Swaps in a minibinder against a LytTR family DNA-binding domain

The binder covers a surface of strands, loops and short helical stretches on a LytTR family DNA-binding domain-containing protein from Anaerococcus. Lysines and arginines are plentiful here, alongside an asparagine, several serines and a small hydrophobic patch. All structures and binding changes below are computed, and none has been confirmed by measurement.

Target sequence: MKVEIVVDKNLKEKEIIIKTPEIDQESLDIKEKILANEMEVLSGIYDDKLEIISPDDIIRIYAKDKKVYTVTDEKTYLMKLPLYKIEDYLGYKNFVRISNSEIINLDKTKNFDFKYLGTISCTMVNGDICFVSRRAMKKVREILGV

Starting binder, 76 residues: DDPDLSQYELFDRWARRNGVSESFRDAMKEAMAWLDPDREITDAELEDAADGFSPEDLALARAFAREWNAWMRRNA

Here is the predicted structure of the unmutated complex.
């Protein structure tokens, strides 16, 4: 895939054009990721108040009992967005989906433990221990270079 | 059948093949957060995860679950 920046002084706003021989899932995925960056802010509920969440503070995001939670150093927020939309918003940041129900921030991960055959766990900077699903292990190994 | 595909990747492929609506795709991707990607989907788990789906959307969800369960059995 080739990417270029072309300057056209006659444009009043930026354009993004995806040129493809035919519509495929890769092209649709790229379009979706670009459009997800138009979301203004990420927010969550703490103590019945809506607060803006900086992605840099996020340790992990998880789904449990039909609710989605974002864990930071200081607080755990109740999210109003489904996990897959939060994943799309975080796009090019250093976040990895490790199961259907959990996303971790690699920048907030202390270590990965491969000690037990067929399992991967990780310890987050706040001490939380997360488990990588079998279906996510290949992606996680590729990201880590192992 | 690619044994390295995630449940979401298999769903996206199945959804494209079956021409399902964007609204169903969004609803199912949200519901899949409640499903375990490392085992077969039981009827009870699916009904719980797809709580509030229309009868038509639930039928589609069941069709995907059958595809997933068949894939799991081939790749166990």

At the outset, the binder's first helix lies against target Arg97 and Asn100. Its second helix runs past Pro82 and Tyr84 to the turn spanning Ala63 to Lys67, and the loop that follows reaches Asn100 and Ser133 to Arg135. Every swap is in the binder, and each candidate is compared with the parent sequence, the best design up to that point.

Computed against the parent sequence, Gln7→Met is positive for binding. Binder Gln7, in the first helix, hydrogen-bonds to target Asn100, whereas methionine simply rests against that residue. An exposed hydrogen bond competes with water and may be worth little, so a flexible nonpolar cover could serve better. Met7 is carried forward.

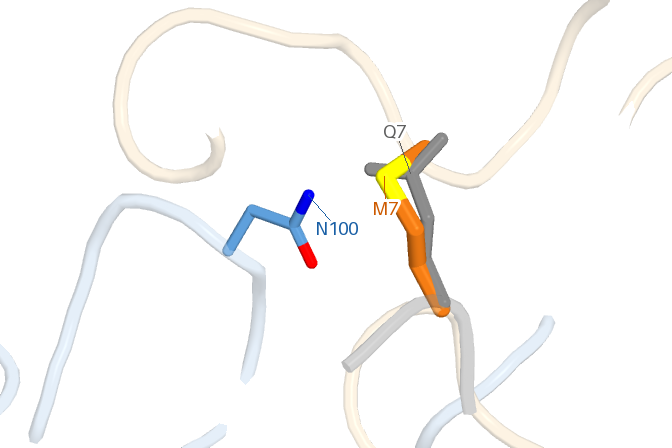
Gln7→Met beside target Asn100, with the old side chain gray, the new one orange and target residues blue. The close-ups each come from a single predicted structure, whose polar contacts are dashed; some don't hold up in repeat predictions, and the text doesn't count them.

The Asp4→Trp + Tyr8→Pro + Asp38→Ile candidate is predicted to bind far more weakly than the parent sequence. In the parent, binder Asp4 forms a salt bridge with target Lys138, Tyr8 hydrogen-bonds to Arg97 and touches Asn100, and Asp38 bonds to the backbone of Arg134 and Arg135. The candidate has no reliable placement on the target. It removes acids facing a basic surface and puts proline in a helix, all plausible costs that cannot be separated here. It is dropped.

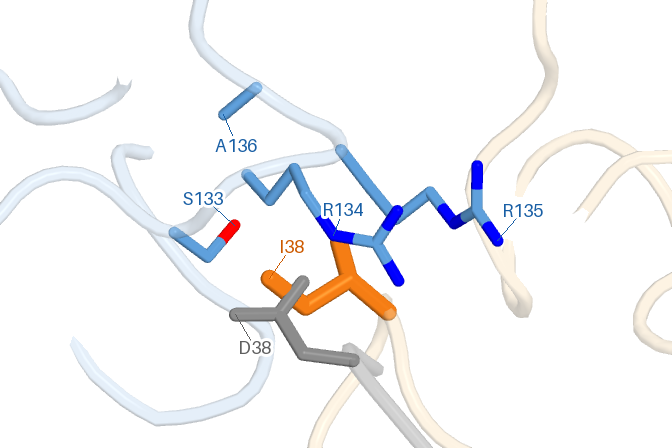
Asp38→Ile, laid onto the earlier design's pose, near target Ser133, Arg134, Arg135 and Ala136.

When Asp4→Glu + Lys29→Leu + Trp34→His is modeled, the complex is strongly destabilized. In the parent, binder Lys29 lies against target Tyr84, and Trp34 covers Ala63, Lys64, Lys66 and Lys67. Glutamate preserves the charge facing Lys138, but leucine is shorter than lysine and histidine offers a smaller, more polar ring than tryptophan. With no trustworthy bound arrangement to inspect, the loss cannot be assigned to any one swap. None is kept.

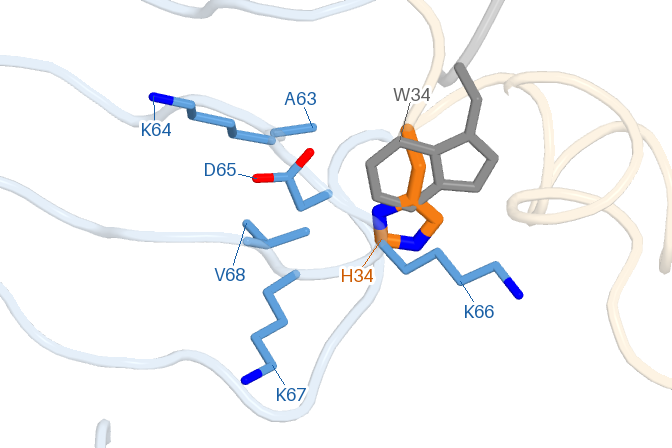
Trp34→His beside target residues Ala63 through Val68.

Pro37→Asp computes as positive for binding. The proline, in the loop after the binder's second helix, only touches target Asn100. Aspartate keeps that contact, hydrogen-bonds to the Asn100 backbone and to Ser133, and reaches Arg135. Binder Trp34 loses Lys64, and Asp38 gives up some backbone bonding to Arg134 and Arg135. A short acid linking two target loops in a basic neighborhood apparently outweighs those losses. Asp37 joins the parent sequence.

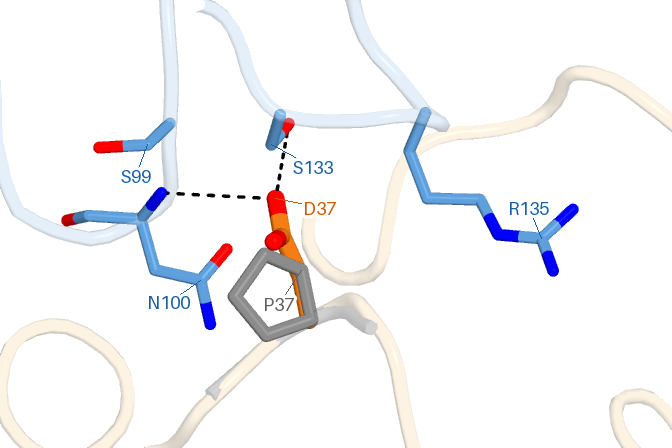
Pro37→Asp among target Ser99, Asn100, Ser133 and Arg135.

The Glu9→Asp + Trp34→Phe + Leu35→Ile candidate is expected to bind tighter than the parent sequence. Binder position 9 has no lasting target contact with either acid, and position 35 keeps its backbone hydrogen bond to target Asn100. Phe34 touches Ala63, Lys66 and Lys67, as tryptophan does, and recovers Lys64. Binder Ala33 now meets Leu83, while Asp37 loses Arg135. The smaller ring may let the helix end settle more snugly, though this candidate does not isolate it. All three swaps are carried forward.

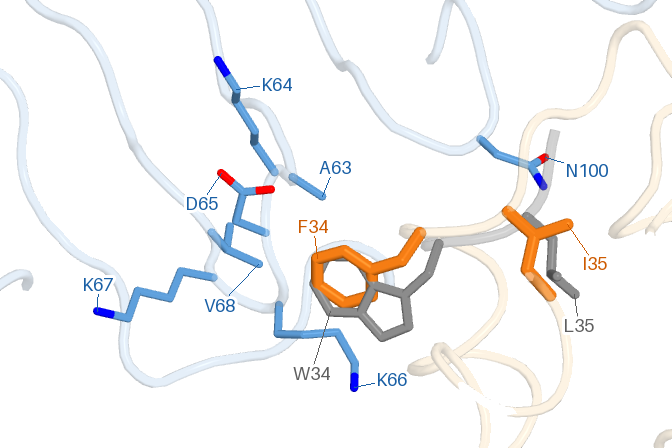
Trp34→Phe + Leu35→Ile with target Ala63 through Val68 and Asn100.

With Asp2→Glu modeled, the complex is essentially unaffected. Neither acid holds a contact with the target from this spot at the binder's N-terminus, so an extra methylene with the same charge has little to act on. Asp2 stays.

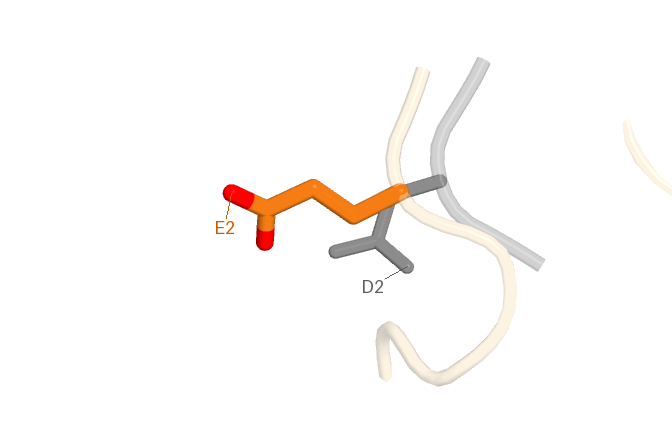
Asp2→Glu, with no target residue close enough to be drawn.

Computed against the parent sequence, Glu22→Arg is flat for binding. Glu22, early in the binder's second helix, has no steady partner, while arginine reaches target Glu32 and forms a salt bridge. This pair lies outside the main site, where water and the cost of ordering a long side chain could cancel the attraction. The swap is not kept.

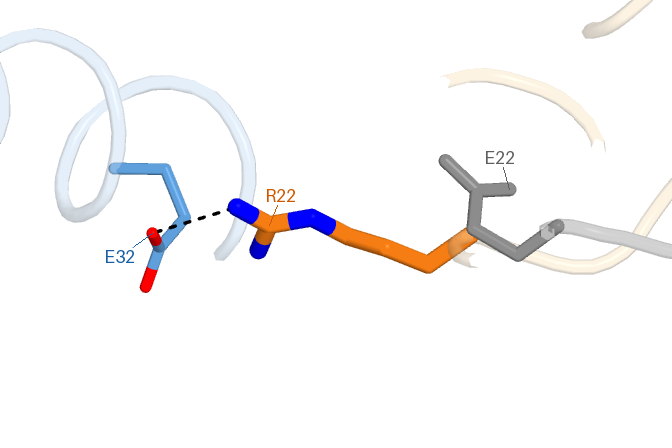
Glu22→Arg beside target Glu32.

The Ala49→Gln candidate and the parent sequence are predicted to bind about the same. Alanine in the binder's third helix only grazes target Lys66, and glutamine does no more. Its amide finds no hydrogen bond to the target, and Ala49 remains.

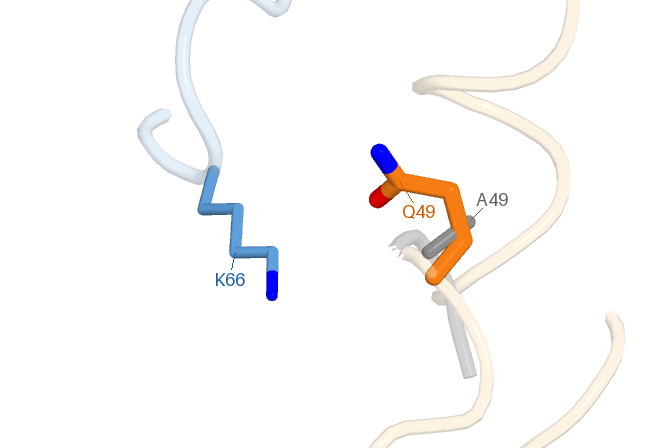
Ala49→Gln near target Lys66.

When Asp37→Pro is modeled, the complex is destabilized. In the parent, binder Asp37 sits against target Ser99 and Asn100 and hydrogen-bonds to the Asn100 backbone and Ser133. Proline retains only a touch on Asn100, and binder Phe34 also loses Lys67. This reversal agrees with the earlier forward swap and supports the inference that the aspartate's polar bonds matter. Asp37 stays.

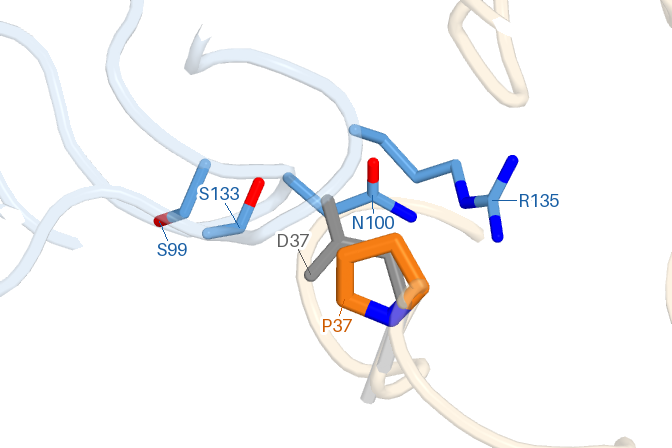
Asp37→Pro among target Ser99, Asn100, Ser133 and Arg135.

Ala49→Arg computes as flat for binding. The faint contact between binder Ala49 and target Lys66 gives way to no persistent contact at all. Arginine can probably point into solvent, away from the like charge. Together with the glutamine result, this suggests a permissive position on the rim. The parent is unchanged.

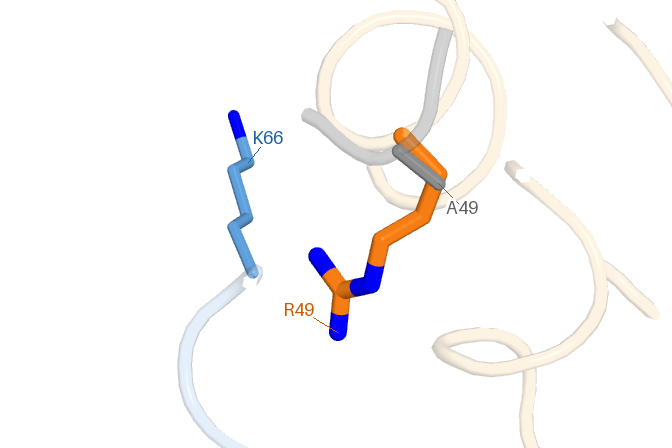
Ala49→Arg near target Lys66.

For Asp4→Phe, the prediction is that candidate and parent sequence bind about equally. In this comparison binder Asp4 touches target Lys138 without a steady salt bridge, and phenylalanine touches the same residue. A ring can lie along a lysine's hydrocarbon stem, so the negative charge seems dispensable. That hints that position 4 was not the main trouble in the earlier triple swaps, although those used other side chains. Asp4 is retained.

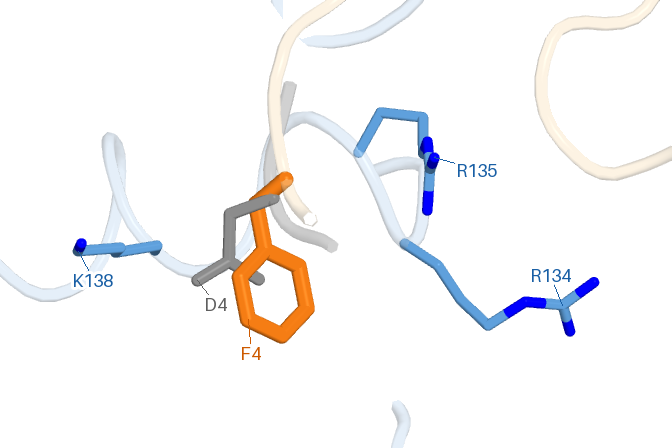
Asp4→Phe near target Arg134, Arg135 and Lys138.

Modeling Pro3→Ala leaves the complex about as stable as before. Both residues hydrogen-bond to target Arg135 through the backbone of the binder's N-terminal loop, an interaction that evidently does not need the proline ring. Binder Glu30 picks up a contact with Tyr84, without clear benefit. Pro3 stays.

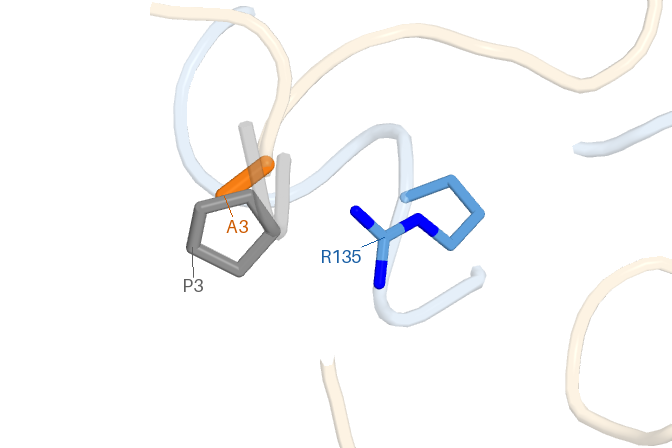
Pro3→Ala beside target Arg135.

Computed against the parent sequence, Ser6→Tyr + Ala33→Tyr + Asp51→Trp is strongly negative for binding. In the parent, binder Ser6 and Asp51 are loop residues that just brush target Arg135 and Lys66 respectively, while Ala33 fits against Leu83. The candidate finds no dependable bound position. Crowding by a large ring at position 33 is a reasonable suspicion, but any of the three bulky additions could contribute. The candidate is dropped.

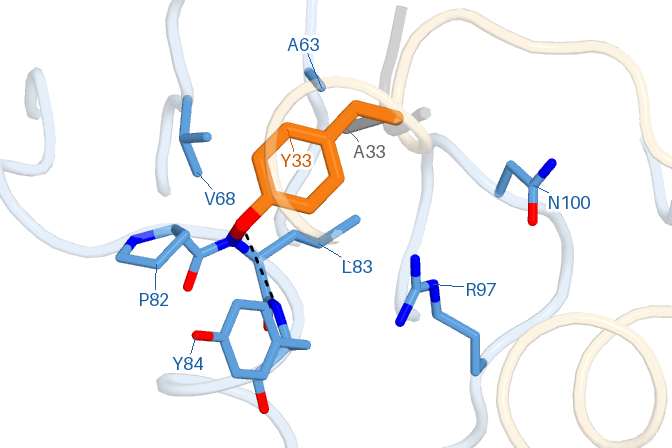
Ala33→Tyr among target Ala63, Val68, Pro82, Leu83, Tyr84, Arg97 and Asn100.

The Ile35→Leu candidate is predicted to bind much like the parent sequence. Either residue supplies the binder's backbone hydrogen bond to target Asn100, and Asp37 regains Arg135 to no evident effect. Since undoing this swap costs little, the earlier three-swap gain more likely comes from Phe34, Asp9 or the combination. Ile35 remains.

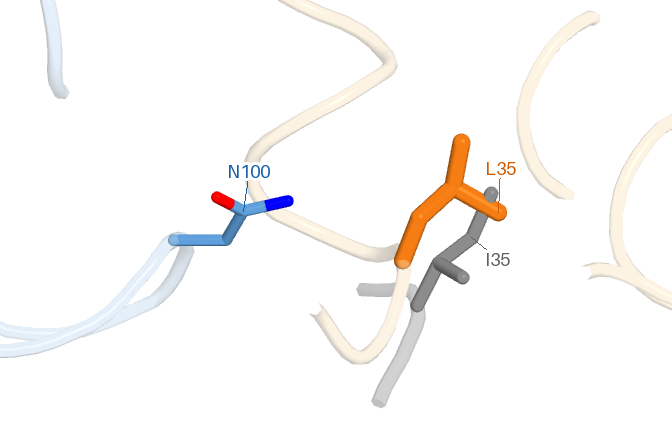
Ile35→Leu beside target Asn100.

When Ala33→Pro is modeled, the complex is destabilized. Proline keeps alanine's contact with target Leu83 and adds Ala63. Elsewhere, binder Tyr8 gains a hydrogen bond to the Asn100 backbone, Asp37 reaches Arg135, and Asp38 forms a salt bridge with Arg134. However, Phe34 loses Lys67, and Asp38 loses Ser133 and its bond to the Arg134 backbone. Lacking an amide hydrogen, proline may distort the end of the second helix and shift the loop beyond it. Ala33 stays.

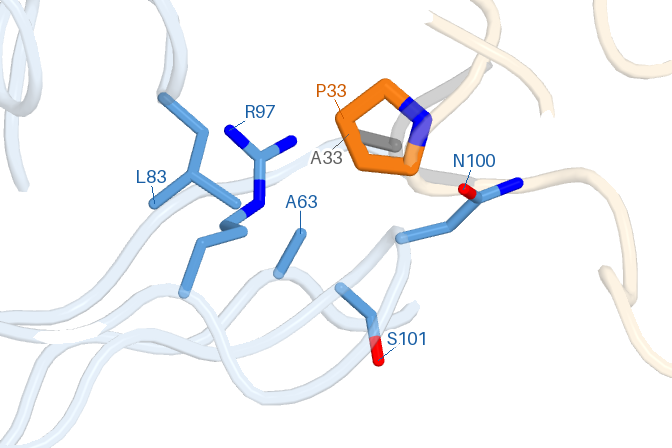
Ala33→Pro among target Ala63, Leu83, Arg97, Asn100 and Ser101.

Trp71→Gln computes as positive for binding. Tryptophan in the binder's fourth helix lies against target Arg135, which glutamine scarcely reaches. Meanwhile, the backbone hydrogen bond to Arg135 moves from binder Pro3 to Leu5. Removing the bulky ring may let the arginine settle better against the N-terminal loop, though the contacts alone do not explain the gain. Gln71 is carried forward.

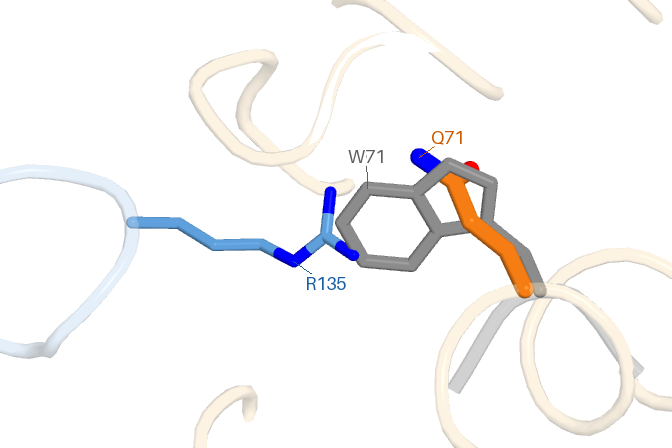
Trp71→Gln beside target Arg135.

In the Gln71 background, the Glu22→Arg candidate is expected to bind about the same as the parent sequence. Arginine again forms a salt bridge with target Glu32, where the binder's glutamate has no lasting contact. The repeat suggests that this outlying charge pair adds little, and Glu22 is retained.

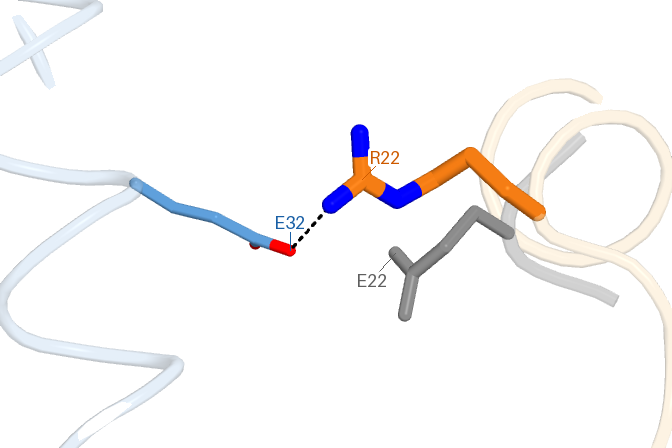
Glu22→Arg in the Gln71 background, beside target Glu32.

When Ala33→Pro is modeled in that same background, the complex is destabilized. Proline again touches target Ala63 as well as Leu83, and binder Tyr8 gains its bond to the Asn100 backbone. Phe34 again loses Lys67, and this time Asp37 loses Ser99. The recurring slip at Phe34 fits a disturbed helix end that the added contacts do not offset. The swap is not kept.

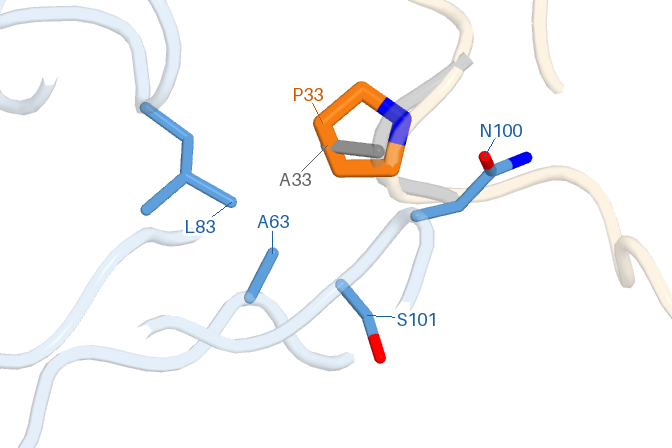
Ala33→Pro in the Gln71 background, among target Ala63, Leu83, Asn100 and Ser101.

The best design overall carries Gln7→Met + Glu9→Asp + Trp34→Phe + Leu35→Ile + Pro37→Asp + Trp71→Gln. It is predicted to bind far better than the starting binder, with a confidently modeled interface.

Final binder: DDPDLSMYDLFDRWARRNGVSESFRDAMKEAMAFIDDDREITDAELEDAADGFSPEDLALARAFAREWNAQMRRNA

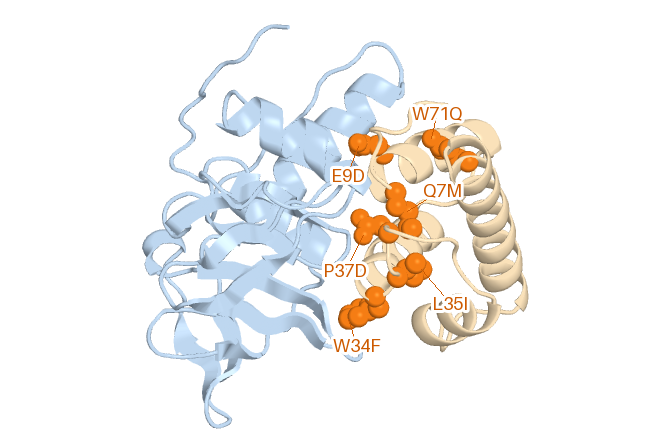
The whole final complex, with the target pale blue, the binder pale orange and side chains that differ from the start as orange spheres.

The predictions favor a binder built around target Asn100. Binder Met7 and Tyr8 cover it with nonpolar and aromatic surface, Tyr8 also bonds to Arg97, and the backbones of Met32 and Ile35 hydrogen-bond to Asn100, with leucine serving equally at 35. The best-supported side-chain preference is aspartate at 37, linking the Asn100 backbone to Ser133. Next to it, Asp38 holds the Arg134 backbone, though it is never varied alone.

Along the second helix, the favored design has a small alanine at 33 against target Leu83 and phenylalanine at 34 across Ala63 and the neighboring lysines. Binder Asp26 and Lys29 meet Tyr84, Glu30 meets Pro82, and the backbone of Asp48 bonds to Lys66, all without individual tests. At target Arg135, the models keep binder Trp68 and a backbone bond from Leu5, and prefer glutamine to tryptophan at 71.

The predictions argue against proline at binder positions 33 and 37, and against replacing several interface residues at once with bulky or chemically dissimilar ones. The single swaps tried at positions 2, 3, 4, 22 and 49 bring little computed change, even when they add a salt bridge, so the central polar bonds and the fit of the second helix deserve attention first.